The starting design is an 80-residue helical minibinder modelled against a Peptidase M15A C-terminal domain-containing protein from Moraxellaceae. All structures and binding outcomes here come from predicting and assessing complexes by computer, with nothing measured.

The target sequence, which may be one domain of the protein: MDGQVGSAAHFNQWLANSAQQSDVAKYQQYLAQQLGVAAVPPMHELLTTARSWLVCGFAPYQVPPETLWSSMLPTLRLYHALKTQAVLPAHTQIRSVYRNPALNECAGGAPSSKHMANSAIDVWIPDYAPDDPRLAATQDALCQFWLVHGERWNLGLGLYATGAIHLDTQGYRKWGAQHSLGGAACQQMFAGQ

The starting binder sequence: QNVEEELEDPELRKQAVKVYKELRKLFEDDDIGYLEMTLEIIALIVKFAKKHNGNFTESELRELYKEVKKAYYDYFYGYQ

Backbone model:
């Protein structure tokens, strides 16, 4: 894991040979000033691009254009809130964030993709396999958070069969609940009423 | 040669991207969307692209899809 994309070791190796060293530092400082240090995820996670970067021929990390830096603020506030409320485990990792337009097209993203706007993060809980009851419990908690609080956050919540989770703050909507354990995580919260 | 060096060939990269895009449609049908693209998975895609050079059937693609899904789940279950 540590030598793979999204690890600190891989990122530091990339950074040592990157023309973006100054931009990484500026972005990290911007986020810390706006959010407080505790709410800023590691740059080796936050700067990851698309999982298909290698086959598509793009970089594994990219600092988004400065004009898009503010778009990440509501999403990181949400992500921090989810972790501090233990809706997401503290060891949750960010796995895919900003996609430049050419990469987004190659990766199969929609033209309106919230990853191109620098407003979406895809996250993962490394030790929660798809059939792990802890994943199902997390998905249920996310669905309940979405129902109770999601509108205030303008939360776009995506749940995937593998346990990957999409979070953005660009429209109150959800998808993929049928892929949680039992296919009914969000549905089941209504069945007992 | 490792898969990173092979992908420096622009024609091979083009064919690998074509295969990846077709696999992505299958992953979207299963709502897998954010599948980890490990070097093993990319190597499977590149091997398929070299073998078929853009001329593959849906059946051949579905066999690749099965291999890729297995490699993905082996990656995650290998850490349990």
């Amino acid at each position: 894991m540590d030598g793979q994309v999204g690890s600190a070791a891989h990122f530091n190796q990339w950074l040592a040979n990157s023309a973006q060293q100054s931009d990484v530092a500026k972005y990290q400082q911007y986020l810390a000033q706006q959010l407080g240090v505790a709410a800023v995820p590691p740059m080796h996670e936050l700067l990851t691009t698309a999982r298909s970067w290698l086959v598509c021929g793009f970089a594994p990390y990219q600092v988004p254009p400065e004009t898009l830096w503010s778009s990440m603020l509501p999403t990181l506030r949400l992500y921090h809130a989810l972790k501090t409320q233990a809706v997401l485990p503290a060891h949750t990792q960010i796995r895919s964030v900003y996609r430049n337009p050419a990469l987004n097209e190659c990766a199969g993203g929609a033209p309106s993709s919230k990853h191109m706007a620098n407003s979406a993060i895809d996250v993962w809980i490394p030790d929660y396999a798809p059939d792990d009851p802890r994943l199902a419990a997390t998905q249920d908690a996310l669905c309940q958070f979405w129902l109770v609080h999601g509108e205030r956050w303008n939360l776009g919540l995506g749940l995937y069969a593998t346990g990957a989770i999409h979070l953005d703050t660009q429209g109150y909507r959800k998808w993929g609940a049928q892929h949680s354990l039992g296919g009914a995580a969000c549905q089941q919260m209504f069945a007992g009423q | 040669q490792n898969v990173e060096e092979e992908l420096e060939d622009p024609e091979l990269r083009k064919q690998a991207v074509k295969v990846y895009k077709e696999l992505r449609k299958l992953f979207e049908d299963d709502d897998i969307g954010y599948l980890e693209m490990t070097l093993e998975i990319i190597a499977l895609i590149v091997k398929f692209a070299k073998k078929h050079n853009g001329n593959f059937t849906e059946s051949e693609l579905r066999e690749l899809y099965k291999e890729v899904k297995k490699a993905y789940y082996d990656y995650f279950y290998g850490y349990q």

The binder sits across two areas of the target. On one side, its Glu4, Leu7 and Ile42 gather around target Leu54, while its second helix lays Val17, Tyr20, Lys21 and Arg24 along target Val55 and the stretch from Cys106 to Gly108. On the other, aromatic residues of its fourth helix meet target Trp124, Pro130 and Thr162. A binder loop runs between these areas, with Tyr34 against target Tyr160 and Glu36 forming salt bridges to target Arg51 and Arg95. Each variant is made from, and compared with, the best design so far, called the baseline. Substitutions are always in the binder.

With methionine in place of Arg24, predicted binding is about the same. In the second helix, the arginine hydrogen-bonds to the backbone of target Cys106 and Ala107 and rests against Gly108. Methionine keeps no lasting contact, which suggests that these hydrogen bonds add little overall, as often happens where water can supply the same bonds. The baseline keeps arginine.

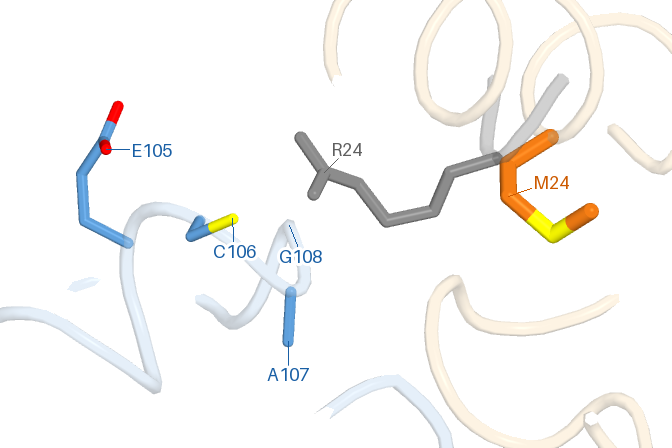
Methionine in place of Arg24 near target Cys106, Ala107 and Gly108, with the old side chain gray, the new one orange and target residues blue. Only one of the repeated predictions is pictured each time, with dashes for its possible hydrogen bonds; the text goes by what most predictions agree on, which may be fewer bonds.

A variant with glutamate in place of Arg24, lysine in place of Glu36, glutamate in place of Tyr73 and isoleucine in place of Tyr79 ranks lower. It cannot be placed reliably on the target, so its new contacts are unknown. Charge reversal at loop position 36 is a plausible cause, since it puts a positive side chain where glutamate pairs with target Arg51 and Arg95, but the other substitutions may contribute.

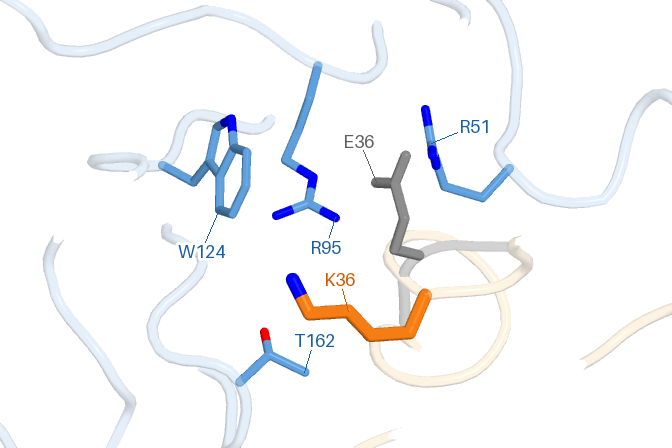
Lysine in place of Glu36, with target Arg51, Arg95, Trp124 and Thr162.

Serine in place of Val17, threonine in place of Asp31, phenylalanine in place of Tyr77 and asparagine in place of Gln80 are together predicted to diminish binding. In the baseline, Val17 touches target Val55 and Cys106, Asp31 meets target His179, and Tyr77 lies on target Ala129 and Pro130, while Gln80 has no steady partner. The variant's pose is uncertain, and the loss cannot be assigned to any one change.

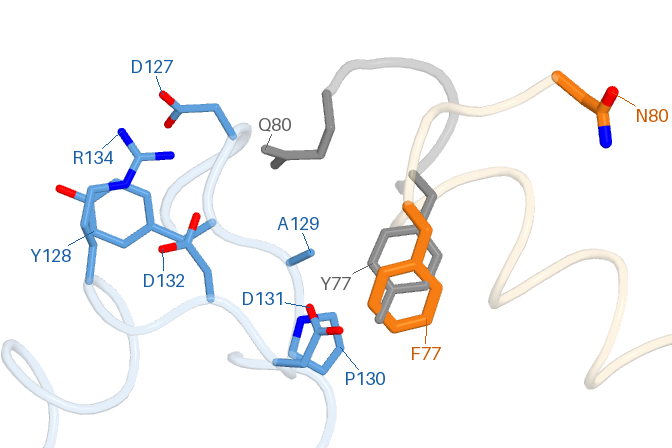
Phenylalanine in place of Tyr77 and asparagine in place of Gln80, near target Ala129, Pro130 and Asp131.

Asparagine in place of Tyr79 leaves the ranking essentially unchanged. Neither side chain engages the target steadily from this spot in the binder's tail, so the ring appears dispensable. The substitution is not carried forward.

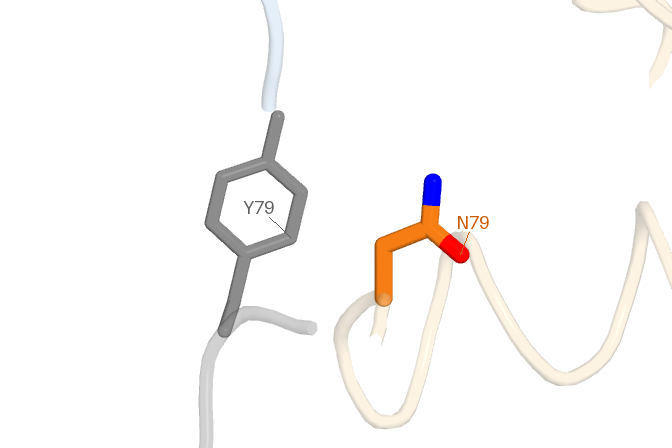
Asparagine in place of Tyr79, with the old binder laid onto the new pose and no target residue close enough to draw.

The next variant has aspartate in place of Tyr20, isoleucine in place of Glu28, isoleucine in place of Phe76 and histidine in place of Gln80, and is expected to be a weaker binder. No dependable pose emerges. In the baseline, Tyr20 fits against target Ser52, Val55 and Ala107 and hydrogen-bonds to the Ala107 backbone, while Phe76 leans on target Trp124. Losing these rings seems the likeliest explanation, since the other replaced residues make no steady contact.

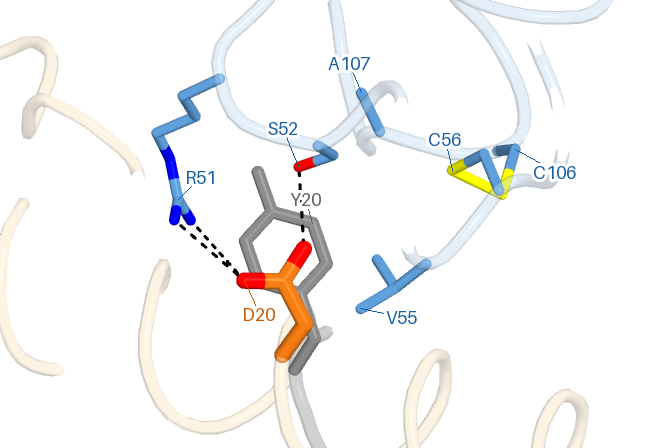
Aspartate in place of Tyr20, among target Ser52, Val55, Cys56, Cys106 and Ala107.

With glutamine in place of Arg24, the design is predicted to bind more weakly. Its placement becomes uncertain. Losing the arginine's hydrogen bonds to target Cys106 and Ala107 cannot be the whole reason, because methionine gives them up without penalty. The contacts do not explain the difference.

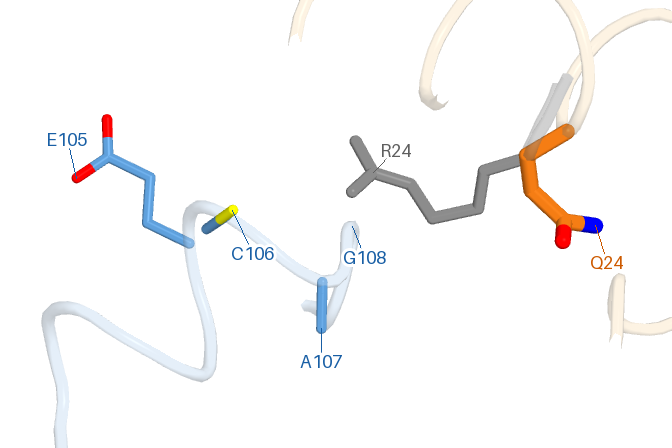
Glutamine in place of Arg24, beside target Glu105 through Gly108.

Combining glutamate in place of Arg13, glycine in place of Asp30, serine in place of Asp31 and tryptophan in place of Phe76 makes predicted binding weaker. The baseline has Arg13 against target Gly57, Asp31 against target His179 and Phe76 against target Trp124, but the variant offers no trustworthy pose for comparison. The larger ring might crowd its site, or glycine might loosen the end of the second helix.

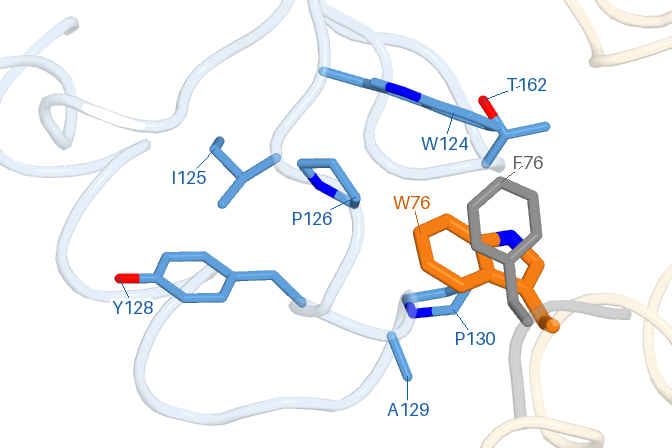
Tryptophan in place of Phe76, with target Trp124, Pro130 and Thr162.

Tyrosine in place of Val17, on its own, ranks lower. Valine sits where the second helix meets target Val55 and Cys106, and with tyrosine the binder has no well-defined placement. A reasonable inference is that the helix passes too close to the target here to fit a large ring.

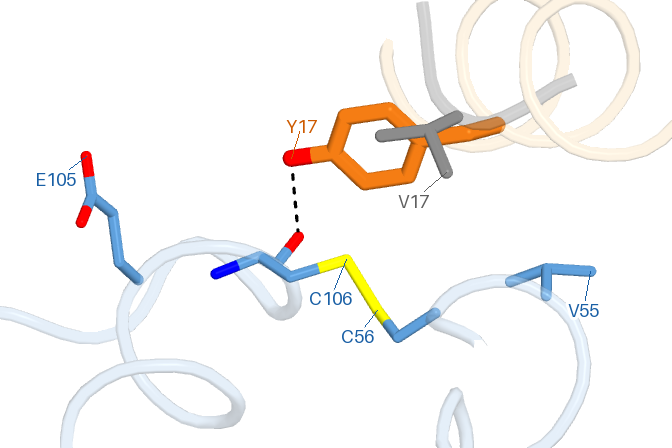
Tyrosine in place of Val17, near target Val55, Cys56, Glu105 and Cys106.

Histidine in place of Leu7, proline in place of Val17, leucine in place of Asp31 and phenylalanine in place of Tyr34 are jointly predicted to diminish binding. The modelled complex is unreliable, and several causes are possible. Proline tends to break helices, histidine is a more polar partner for target Leu54, and phenylalanine lacks the hydroxyl with which Tyr34 can hydrogen-bond to target Tyr160. The starting design remains the baseline.

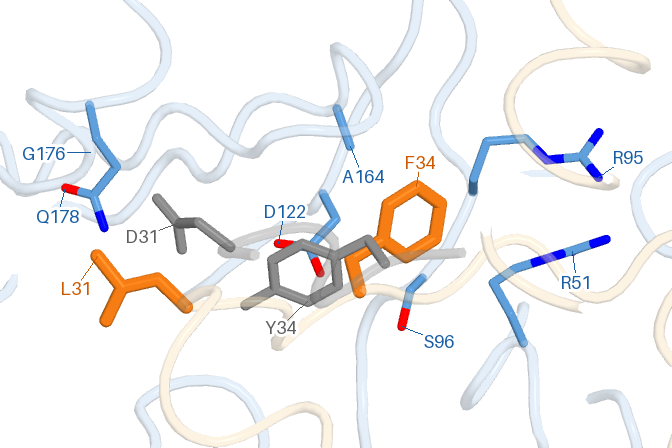
Phenylalanine in place of Tyr34 and leucine in place of Asp31, with target Arg51, Asp122, Ala164 and Gln178.

With glutamate in place of Gly33, the design is predicted to bind much more tightly. Glycine makes no steady contact from this loop position, whereas glutamate hydrogen-bonds to target His179. A carboxylate is a good acceptor for a histidine NH, and replacing glycine may also make the loop less floppy. The fourth helix adjusts too: Phe76 gains contact with target Pro130 and Thr162, while Tyr77 leaves target Ala129. This variant becomes the baseline.

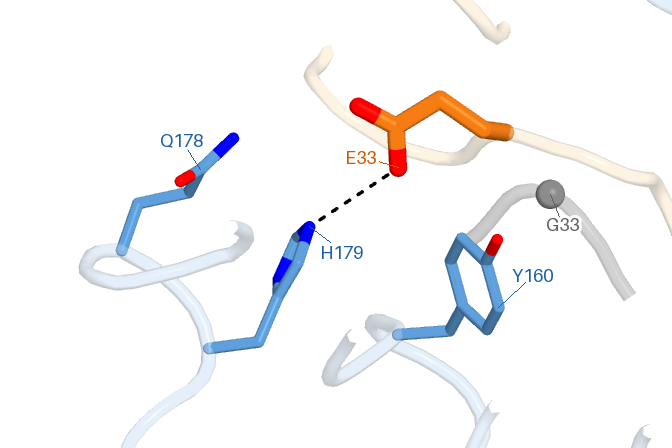
Glutamate in place of Gly33, with target Tyr160, Gln178 and His179.

Isoleucine in place of Leu61 gives weaker predicted binding. Neither residue has a steady target contact, so the interface offers no direct explanation. Isoleucine branches closer to the backbone and may fit less well in the fourth helix, disturbing the binder's own fold.

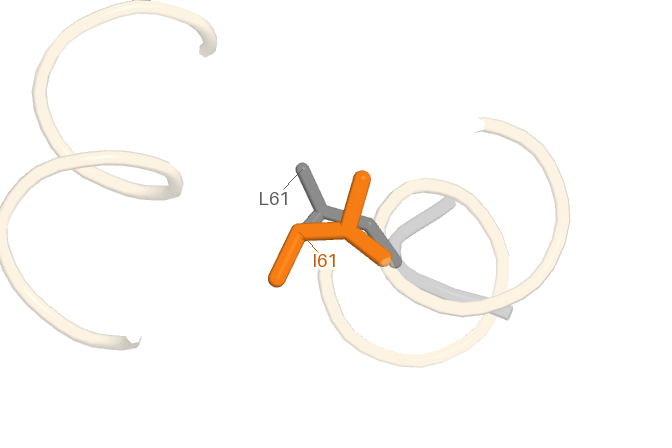
Isoleucine in place of Leu61, with no target residue near enough to show.

A variant carrying glutamine in place of Arg13, serine in place of Val17, valine in place of Met37 and phenylalanine in place of Tyr72 is expected to be a stronger binder. In the current baseline Val17 touches target Cys106, whereas serine hydrogen-bonds to the backbone of target Val55. Gln13 keeps the arginine's bond to that same backbone and its contact with target Gly57, but drops a bond to the target Leu54 backbone. In the loop, Val37 stays against target Arg51 and Ser52 without reaching Val55 as methionine does. Phe72 meets target Thr162 just as tyrosine does.

Elsewhere, binder Tyr20 gains contact with target Cys56, and binder Ile45 with target Val55, so the smaller side chains may let the surfaces settle closer. This variant alone cannot divide the credit, and all four substitutions pass into the baseline.

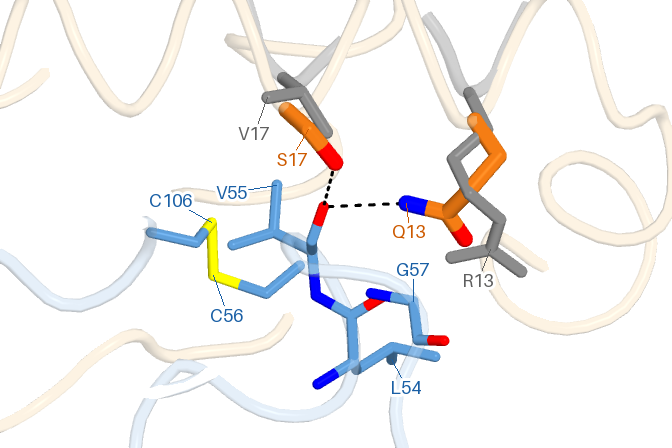
Glutamine in place of Arg13 and serine in place of Val17, with target Leu54 through Gly57 and Cys106.

With isoleucine in place of Lys21, tyrosine in place of Arg24, serine in place of Leu35 and tryptophan in place of Ile42, the design ranks far lower. It has no reliable pose. In the baseline, Lys21 and Arg24 cover target Cys106 to Gly108, Leu35 lies against target Tyr160 and Ala164, and Ile42 meets target Leu54 and Val55. Serine would remove nonpolar packing from the loop and tryptophan could overfill the space by the third helix, though neither is tested alone.

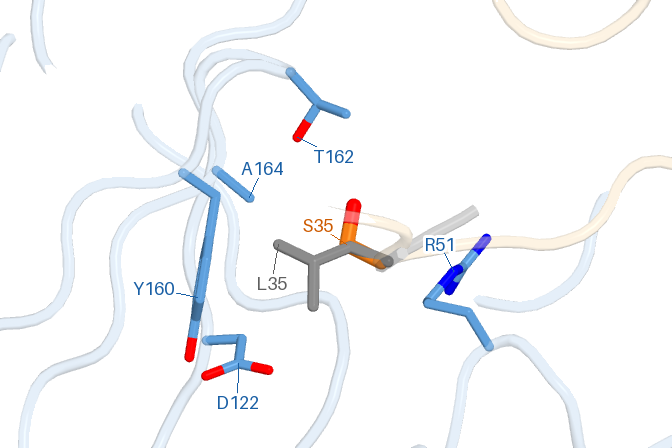
Serine in place of Leu35, laid onto the earlier design's pose, near target Tyr160, Thr162 and Ala164.

Asparagine in place of Glu4, methionine in place of Leu7, leucine in place of Ala16 and phenylalanine in place of Tyr77 make predicted binding much weaker. Only the baseline contacts can be trusted: Glu4 and Leu7 flank target Leu54, Ala16 just grazes target Val55, and Tyr77 rests on target Pro130 and Asp131. Three of the changes converge on the target's Leu54 and Val55 and may spoil the fit there, although loss of the Tyr77 hydroxyl could also matter.

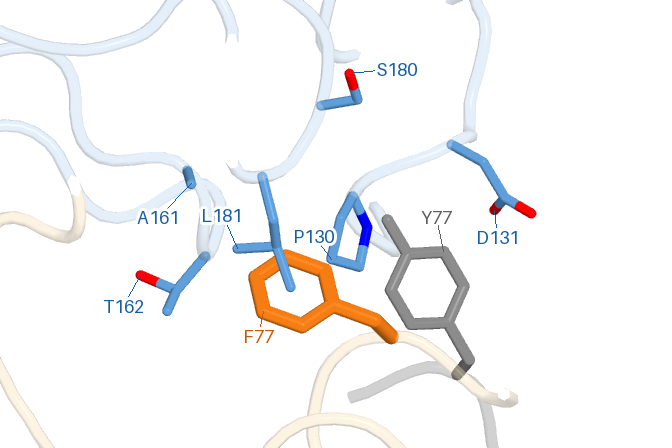
Phenylalanine in place of Tyr77, laid onto the earlier design's pose, near target Pro130 and Asp131.

A variant with tryptophan in place of Glu4, phenylalanine in place of Tyr20, glutamine in place of Leu35 and phenylalanine in place of Tyr73 is predicted to bind far more weakly. Yet most contacts survive. Trp4 reaches target Trp53 as well as Leu54, Phe20 keeps the tyrosine's partners, and position 73 has no steady contact before or after. Binder Arg24 even gains a hydrogen bond to the backbone of target Glu105. Gln35 stays by target Tyr160 but loses Ala164, and a polar amide may be costly where leucine fits. Still, the contacts do not account for so large a drop, a reminder that an added contact need not mean a better design.

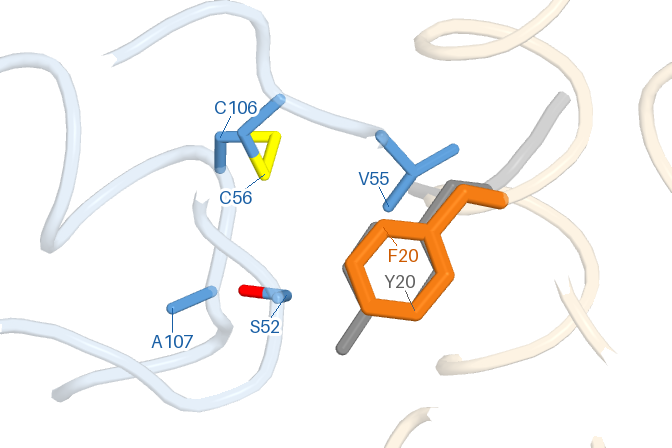
Phenylalanine in place of Tyr20, with target Ser52, Val55, Cys56 and Cys106.

Valine in place of Ser17, which restores the starting residue, is predicted to diminish binding. Valine touches target Cys106 again but gives up the hydrogen bond to the target Val55 backbone. Binder Gln13 also loses target Gly57, and binder Ile45 loses target Val55. This single reversal shows that serine contributes in the present baseline, probably through both its small size and its hydroxyl. Its earlier appearance in a lower-ranking variant shows how companion changes or a different background can hide a useful substitution.

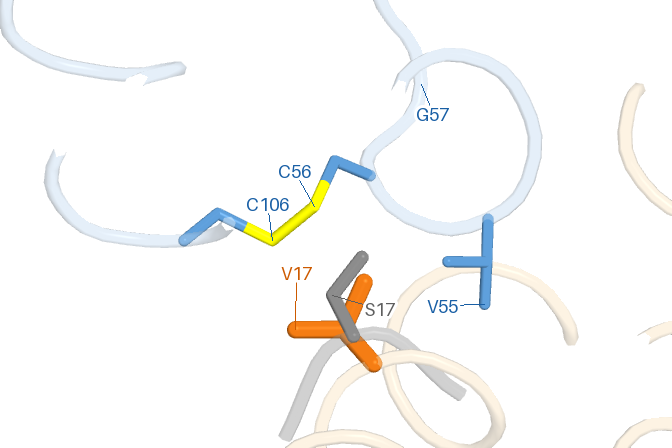
Valine in place of Ser17, near target Val55, Cys56, Gly57 and Cys106.

Threonine in place of Ile42 is predicted to boost binding. From the third helix, isoleucine touches target Leu54 and Val55, while threonine keeps only Leu54. Binder Val37 now reaches target Val55, and binder Tyr75 gains a hydrogen bond to target Arg95. The benefit may therefore be indirect, with a shorter side chain letting other parts of the binder seat better. Thr42 joins the baseline.

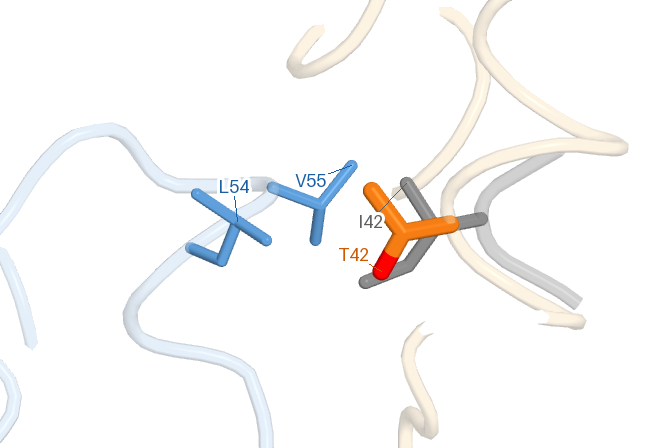
Threonine in place of Ile42, beside target Leu54 and Val55.

With aspartate in place of Glu28, the design ranks about level with the baseline. Glutamate only brushes target Gly108 from the second helix, and the shorter aspartate keeps the charge without a steady contact. Binder Tyr34 loses touch with target Asp122 and Ala164, at no evident cost. The baseline retains Glu28.

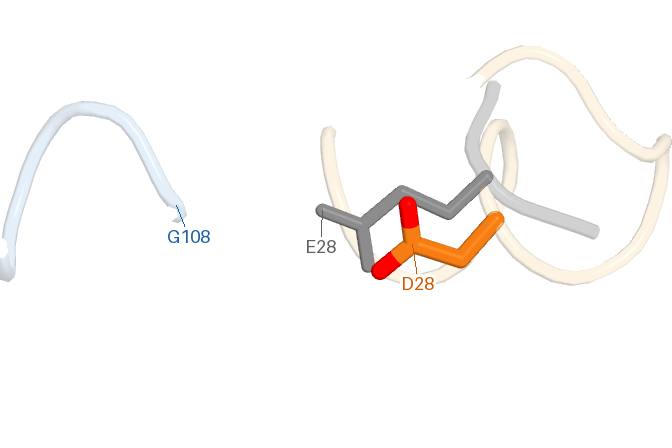
Aspartate in place of Glu28, near target Gly108.

The best design overall thus carries Gln13, Ser17, Glu33, Val37, Thr42 and Phe72. It ranks far higher than the starting design, and its interface is predicted with confidence.

Its sequence is: QNVEEELEDPELQKQASKVYKELRKLFEDDDIEYLEVTLEITALIVKFAKKHNGNFTESELRELYKEVKKAFYDYFYGYQ

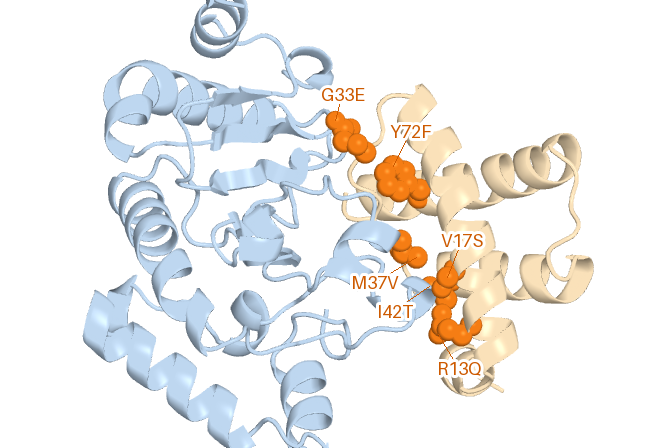
The whole final complex, with the target pale blue, the binder pale orange and side chains that differ from the start as orange spheres.

For this target, the predictions favor a binder loop that offers acidic side chains to histidine and arginine. Glutamate at binder position 33, hydrogen-bonded to target His179, gives the largest predicted gain of any single substitution. Glu36 pairs with target Arg51 and Arg95, while Tyr34, Leu35 and Val37 supply the surrounding packing. Around target Leu54 and Val55, the predictions favor compact side chains: serine at binder position 17 to bond with the target backbone, and threonine over isoleucine at 42. Aromatic residues cover much of the rest, with Tyr20 against target Ser52, Val55, Cys56 and Cys106, and Phe72, Tyr75, Phe76 and Tyr77 spread over target Trp124, Pro130 and Thr162. Single substitutions support the choices at 17, 33 and 42, while the others rest on modelled contacts and combined changes.

The predictions argue against a bulky ring at binder position 17, glutamine at 24 and isoleucine at 61. Less directly, they disfavor a large residue at 42, a positive charge at 36, a polar residue at 35 and loss of the rings at 20 and 76. They favor keeping that nonpolar packing intact, leaving room around target Val55, and adding polar groups where a specific partner lies within reach.